# Side-chain recognition between a minibinder and ribosomal protein uS17c

The target was small ribosomal subunit protein uS17c from Cyanidiaceae, or possibly one domain of it.

Target sequence: MKKLLGLVVSCRMQKTVIVEVKTQVKHALYGKRIMKKKRYAVHDPEKKASLGELIWIRTCRPISKTKKWIYDSSANASQSSR

Starting binder: SEYREEIREKLKEQYYILRFLLIMKRDMEEDNKGGEYSEEIFEKVEQYIEQTMEFIRELEALA

Predicted structure:
């Protein structure tokens, strides 16, 4: 199960948060490492994620044609998961 | 020594989180010219940076 660290940038959707992830990509021709910004629709049916929260997300069975990620846990020291 | 190893692992995680937050803050400031990010997000990122830095200082004192 693959997990990524992301920042919640939108919580306006029902049971879904938009999470922004940074990945480092090595350019095949130049060998230079660059940061690539990606946004994922992340399933959060219990509304555990809040705006601006740093969270871990993981892959899941597709919930819809475009939603393949789910909330896993909080990455913040100040927010504990029970 | 197991306790020190555990503290060092926590430090590595916190350094990774701090780096992520700093990169995000910089990119958000550059990208937000069109209002893409709310002020609440900027405030929370700032708070997380401060909290992470404080936690790192505590862990370094124990290491």
């Amino acid at each position: 199960m693959k997990k990524l660290l992301g920042l919640v940038v939108s919580c306006r959707m029902q049971k879904t948060v938009i999470v922004e992830v940074k990945t480092q990509v090595k350019h095949a021709l130049y060998g230079k490492r660059i940061m690539k910004k990606k946004r994922y629709a992340v399933h959060d049916p219990e509304k555990k994620a809040s705006l601006g929260e740093l969270i871990w997300i993981r892959t899941c069975r597709p919930i819809s044609k475009t939603k393949k990620w789910i909330y896993d846990s909080s990455a913040n020291a100040s927010q504990s998961s029970r | 020594s197991e306790y020190r190893e555990e503290i060092r692992e926590k430090l590595k995680e916190q350094y990774y989180i701090l780096r992520f937050l700093l990169i995000m803050k910089r990119d958000m400031e550059e990208d937000n010219k069109g209002g893409e990010y709310s002020e609440e997000i900027f405030e929370k990122v700032e708070q997380y940076i401060e909290q992470t830095m404080e936690f790192i200082r505590e862990l370094e004192a124990l290491a």

All structures and outcomes below were computed, not measured in an assay.

## Candidate 1

Asn32→Arg and Ile41→Val improved the binder's predicted affinity, and this candidate became the incumbent. In the second helix, Ile41 had rested on target Val9 and Leu51; the shorter valine lay against target Leu7, Leu51 and Gly52, perhaps fitting that nonpolar patch better. Position 32 made no lasting contact either way, but neither mutation was tested alone.

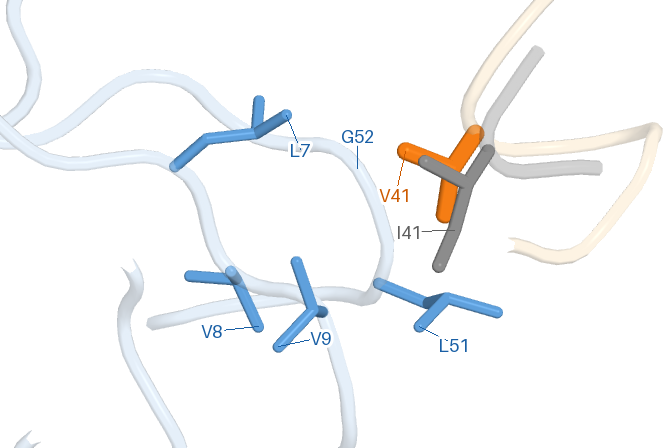
Ile41→Val, with the old side chain gray, the new one orange, and target residues including Leu7, Val9 and Leu51 blue. The close-ups each come from a single predicted structure, whose polar contacts are dashed; only those that persist from model to model count as bonds in the text.

## Candidate 2

Carrying Glu6→Asn, the binder formed a predicted interaction that matched the incumbent's. Neither side chain at this first-helix position engaged the target steadily, and the mutation was dropped.

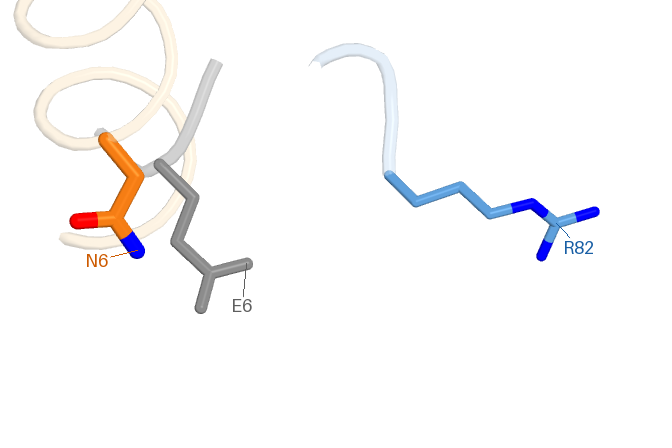
Glu6→Asn, shown with target Arg82.

## Candidate 3

Versus the incumbent, Ile23→Met, Tyr48→Asn, Glu54→Ala and Phe55→Tyr together were predicted to bind about equally well, and were not retained. Asn48 kept the tyrosine's hydrogen bond to the target Gly52 backbone but gave up its packing against target Gly52, Glu53, Leu54 and Asn76. Met23 preserved the isoleucine's contacts. The ring at 48 thus seemed dispensable, unless other changes offset its loss.

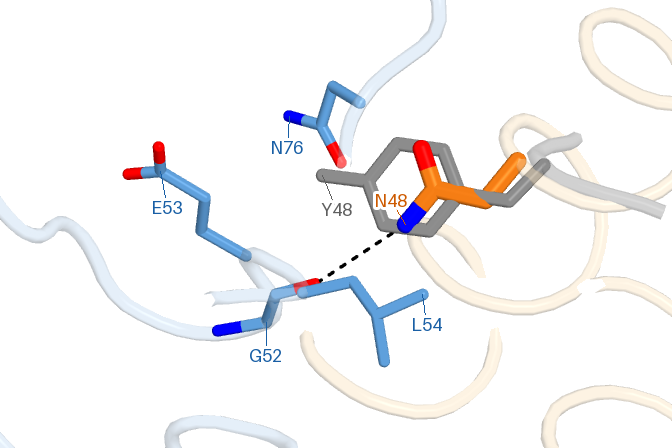
Tyr48→Asn with target Gly52, Glu53, Leu54 and Asn76.

## Candidate 4

The Glu30→Arg, Val45→Asn, Tyr48→Asn and Phe55→Tyr variant showed far better predicted binding and became the incumbent. Asn45 only grazed target Leu7, where valine had packed, while binder Met28 gained contact with that leucine. Asn48 again kept the backbone hydrogen bond, Tyr55 met target Ala77, and Arg30 had no steady partner.

Elsewhere, binder Asp31 gained a salt bridge to target Lys37, and binder Glu36 exchanged its salt bridge to target Arg39 for a backbone hydrogen bond. The interface may have resettled, but no single mutation could be credited.

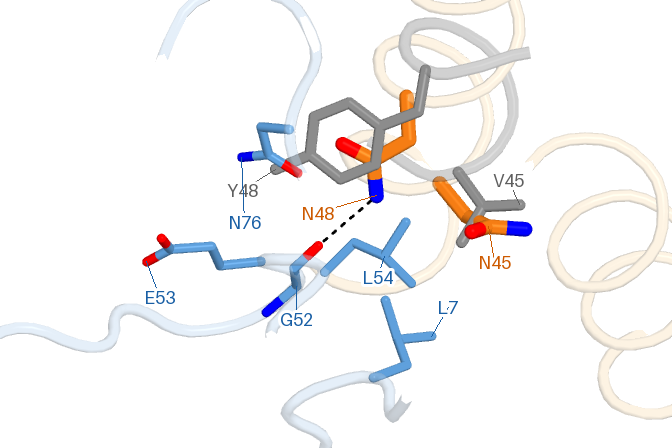
Tyr48→Asn and Val45→Asn with target Leu7, Gly52 and Leu54.

## Candidate 5

Glu13→Ser, Tyr16→Phe, Thr52→Asn and Glu58→Tyr left the binder's predicted affinity essentially unchanged, so the incumbent stood. First-helix positions 13 and 16 lost contact with target Trp56, while Tyr58 reached target Arg82. These changes may have cancelled, or each mattered little.

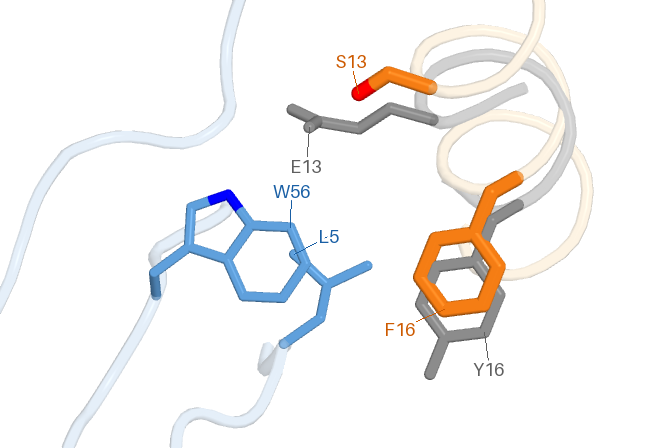
Tyr16→Phe and Glu13→Ser with target Leu5 and Trp56.

## Candidate 6

Carrying Arg19→Tyr, Leu21→Phe, Glu40→Tyr and Asn48→Tyr, the binder formed a far weaker predicted interaction than the incumbent, which stayed. Phe21 and Tyr40 kept their predecessors' partners, and Tyr48 regained packing but lacked the backbone hydrogen bond. Binder Ile17 and Phe20 lost target Leu5 and Leu7, respectively, and binder Arg30 approached the similarly charged target Lys22. The added bulk plausibly displaced the first helix.

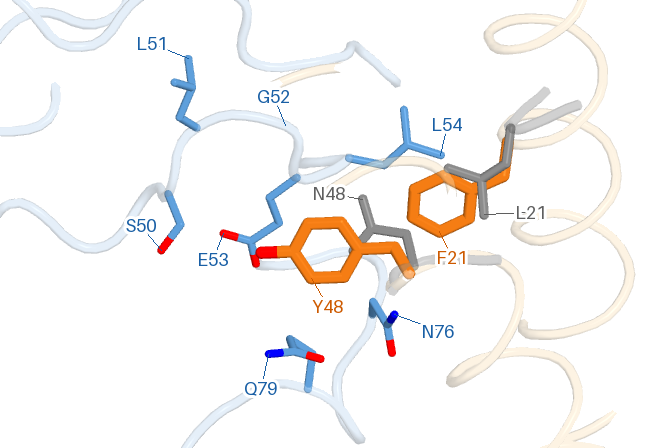
Asn48→Tyr and Leu21→Phe with target Gly52, Glu53, Leu54 and Asn76.

## Candidate 7

Versus the incumbent, Met24→Ala with Tyr37→Leu was predicted to bind far worse and was discarded. Met24 had stretched from the first helix across target Leu7, Glu20 and Lys22; alanine scarcely reached the lysine. In the binder's loop, Tyr37 had covered target Val9 and hydrogen-bonded to target Glu20, whereas leucine, lacking both ring and hydroxyl, held neither. Either loss could have been costly.

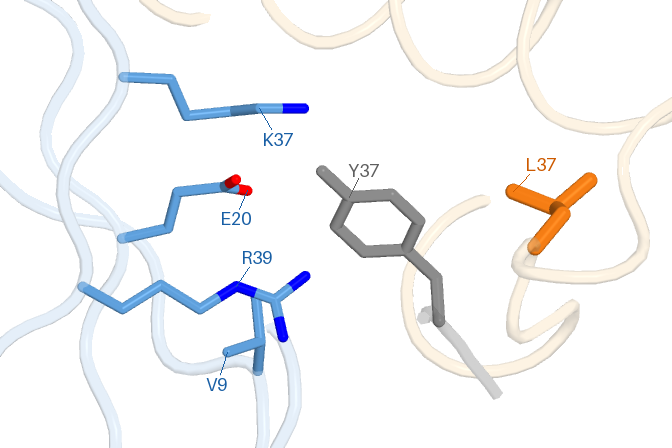
Tyr37→Leu with target Val9, Glu20, Lys37 and Arg39.

## Candidate 8

The Lys10→Trp, Glu36→Val, Glu40→Lys and Gln51→Arg variant showed poorer predicted binding and was set aside. Loop residue Glu36 had made a salt bridge to target Lys37 and a backbone hydrogen bond to target Arg39; valine made neither. The other positions changed little in contact, suggesting that this basic patch favored an acidic partner.

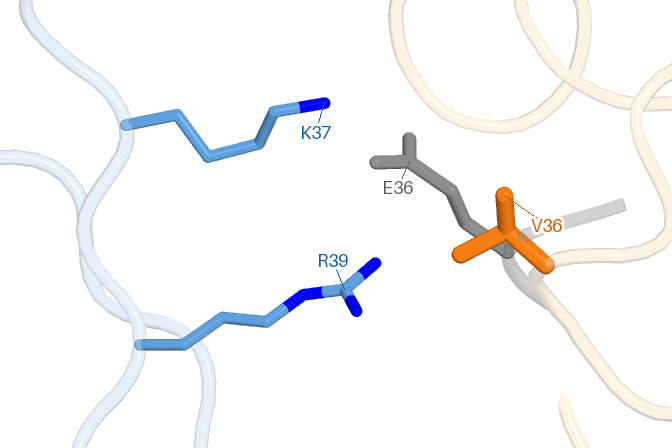
Glu36→Val with target Lys37 and Arg39.

## Candidate 9

Met24→Gln and Val41→Ala greatly weakened predicted binding and were rejected. Met24 had lain against target Leu7, Glu20 and Lys22, and Val41 against target Val9 and Leu51. The candidate could not be placed reliably on the target, so lost hydrophobic packing remained only a possible explanation.

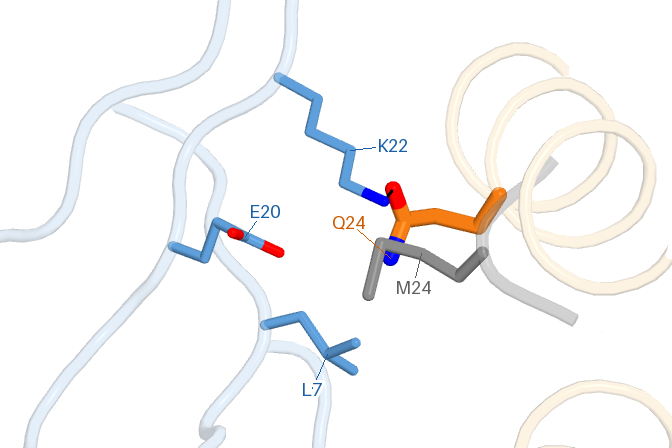
Met24→Gln with target Leu7, Glu20 and Lys22.

## Candidate 10

Carrying Glu40→Asp and Asn45→Gln in its second helix, the binder formed a weaker predicted interaction than the incumbent, and neither mutation was kept. The shorter Asp40 nearly lost target Leu51. The longer Gln45 reached target Leu7, but binder Phe20 lost that leucine and binder Ile17 lost target Leu5. One helix may have gained contact at the other's expense.

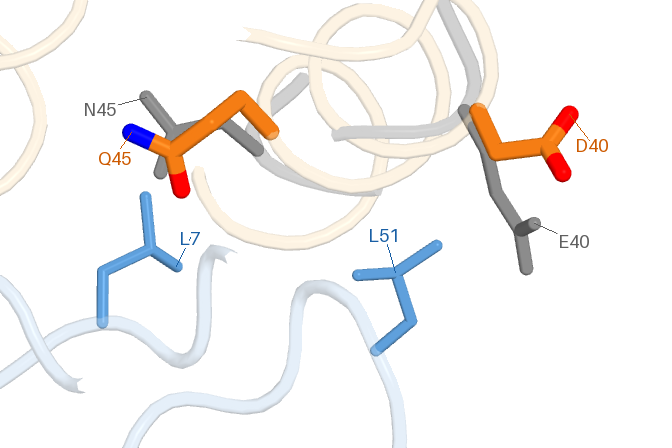
Asn45→Gln and Glu40→Asp with target Leu7 and Leu51.

## Candidate 11

Versus the incumbent, Phe20→Tyr with Glu40→Trp was predicted to bind worse and was dropped. From the first helix, Phe20 had covered target strand residues Leu5, Gly6, Leu7, Val21, Lys22 and Leu54. Tyrosine hydrogen-bonded to the backbone of target Leu5 and Lys22 but lost Gly6, Leu7 and Val21. Trp40 added a hydrogen bond to the target Leu51 backbone. The new bonds apparently did not repay the lost packing.

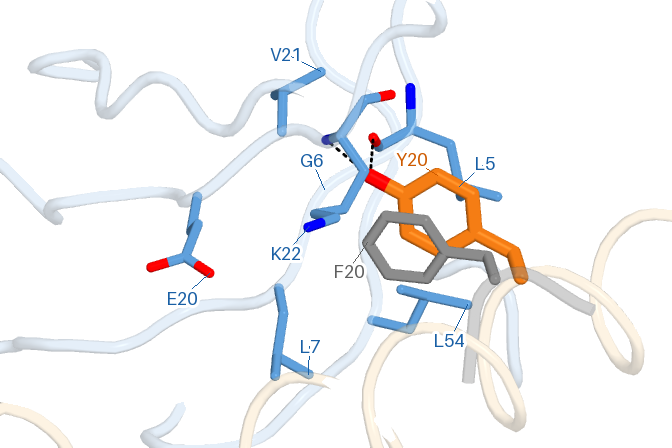
Phe20→Tyr with target Leu5, Gly6, Lys22 and Leu54.

## Candidate 12

The Phe20→Gln and Asp31→Glu variant showed far poorer predicted binding, leaving the incumbent in place. Gln20 retained only target Leu5, and binder Met24 lost target Glu20 and Lys22. Because Glu31 preserved the salt bridge to target Lys37, exchanging the nonpolar ring for a polar amide was the likelier cause.

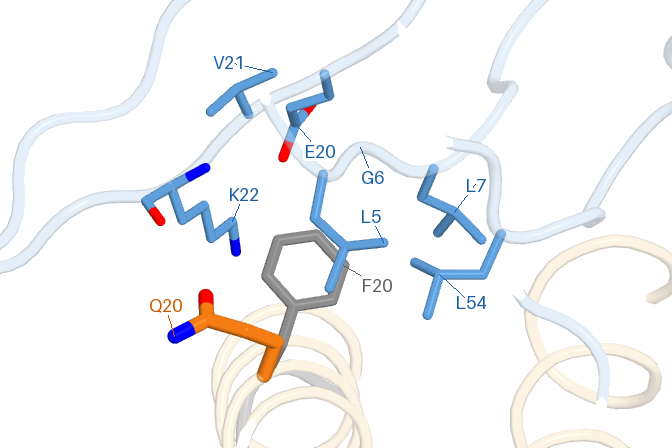
Phe20→Gln with target Leu5, Glu20, Lys22 and Leu54.

## Candidate 13

Phe20→Val, Ile23→Thr, Tyr37→Trp and Lys44→Arg sharply reduced the binder's predicted affinity and were discarded. Val20, though hydrophobic, reached only target Leu5, and Thr23 lost target Lys22. Trp37 kept the tyrosine's packing without its hydrogen bond to target Glu20, while Arg44 still met target Gly52. Nonpolar character alone seemed insufficient at position 20, although the other losses clouded that inference.

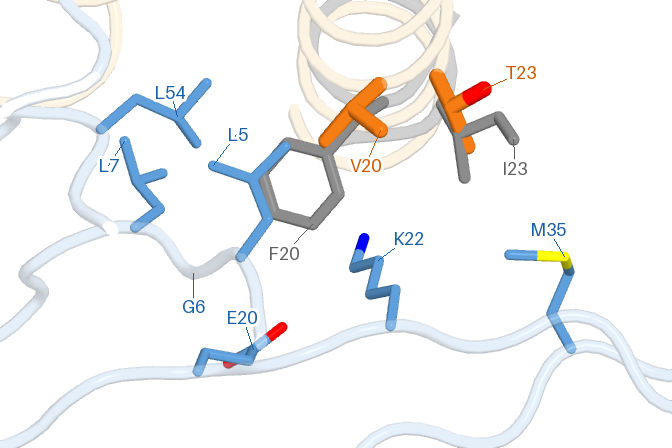
Phe20→Val and Ile23→Thr with target Leu5, Lys22 and Met35.

## Candidate 14

Carrying Leu21→Ala alone, the binder formed a stronger predicted interaction than the incumbent and replaced it. This first-helix leucine had pressed against target Leu54, which alanine merely brushed. Binder Asn48 now packed against that residue, and binder Ile17 shifted from it to target Trp56, although binder Phe20 lost target Leu7. Removing bulk probably let the helices settle more comfortably around target Leu54.

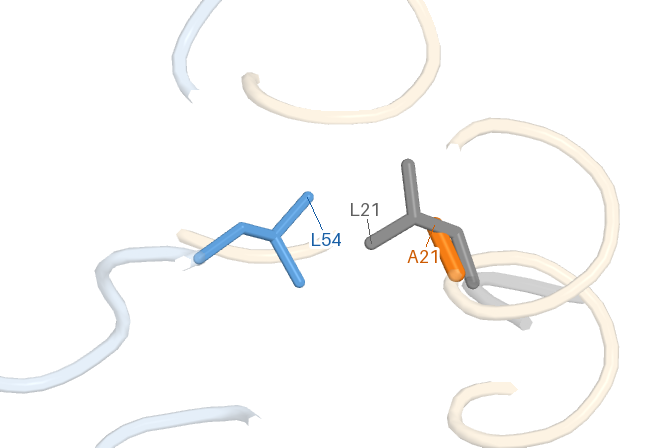
Leu21→Ala with target Leu54.

## Candidate 15

Versus the incumbent, Tyr16→Phe with Gln51→Asn was predicted to bind about equally well and was not adopted. Phe16 kept the contacts with target Leu5 and Trp56, suggesting that the hydroxyl contributed little. Position 51 remained at the fringe, near target Ala77.

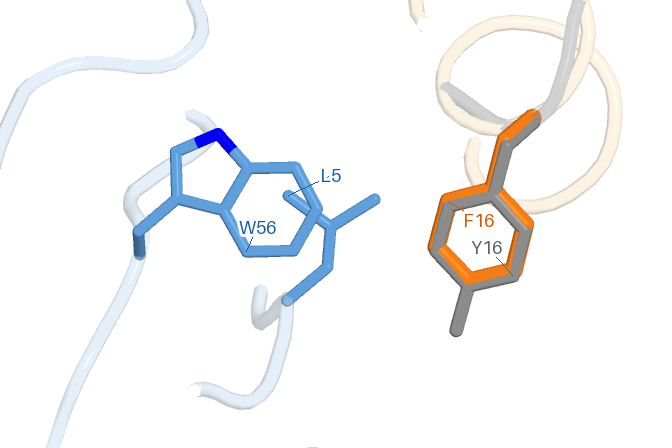
Tyr16→Phe with target Leu5 and Trp56.

## Candidate 16

The Ile17→Met variant showed essentially unchanged predicted binding, and the incumbent remained. Methionine kept target Leu5 and Ala75 but lost target Trp56, which gained a hydrogen bond from binder Glu13. The position appeared to accept either hydrophobic side chain.

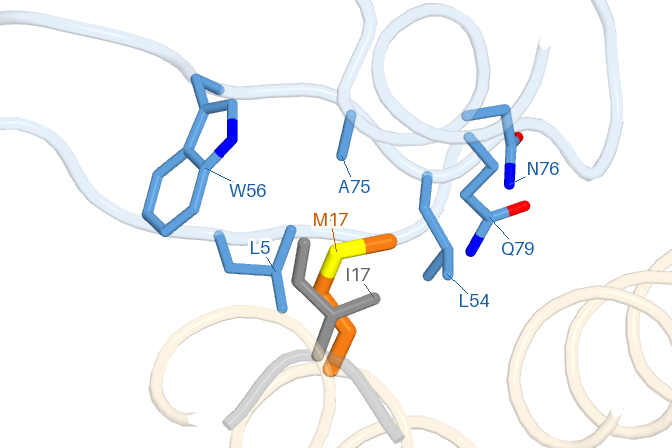
Ile17→Met with target Leu5, Trp56 and Ala75.

## The resulting design and the target's preferences

Candidate 14 was the best overall, with far better predicted binding than the starting design. It carried Leu21→Ala, Glu30→Arg, Asn32→Arg, Ile41→Val, Val45→Asn, Tyr48→Asn and Phe55→Tyr.

Final binder: SEYREEIREKLKEQYYILRFALIMKRDMERDRKGGEYSEEVFEKNEQNIEQTMEYIRELEALA

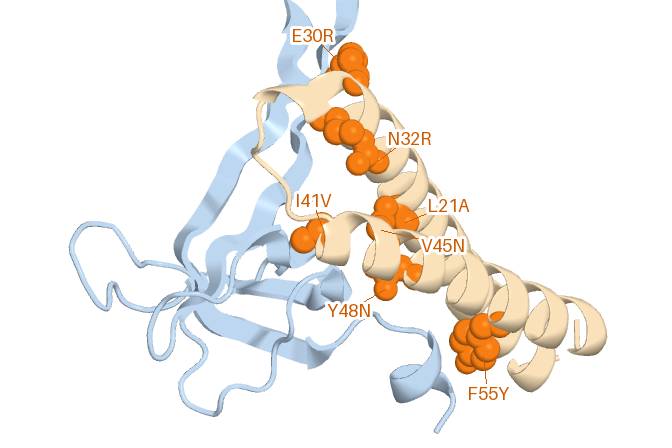
The final complex, with the target pale blue, the binder pale orange, and side chains that differ from the start as orange spheres.

The predictions favored a nonpolar first-helix face laid across the target's strands. Binder Phe20 and Met24 formed its center, over target Leu5, Leu7 and Lys22, supported by an aromatic ring at 16, isoleucine or methionine at 17, and a small residue at 21. Around that center, the favored designs placed acidic binder residues 27, 31 and 36 opposite target Lys22, Lys37 and Arg39, and binder Tyr37 supplied both packing and a hydrogen bond to target Glu20. On the binder's second helix, they combined Glu40 and Val41 against target Leu51 with compact asparagines at 45 and 48.

The predictions disfavored replacing binder Phe20, Met24 or Tyr37, removing the acid at 36, and adding bulk around target Leu54. Those cautions came from combined mutations, whereas the predicted benefit of alanine over leucine at 21 was seen in isolation.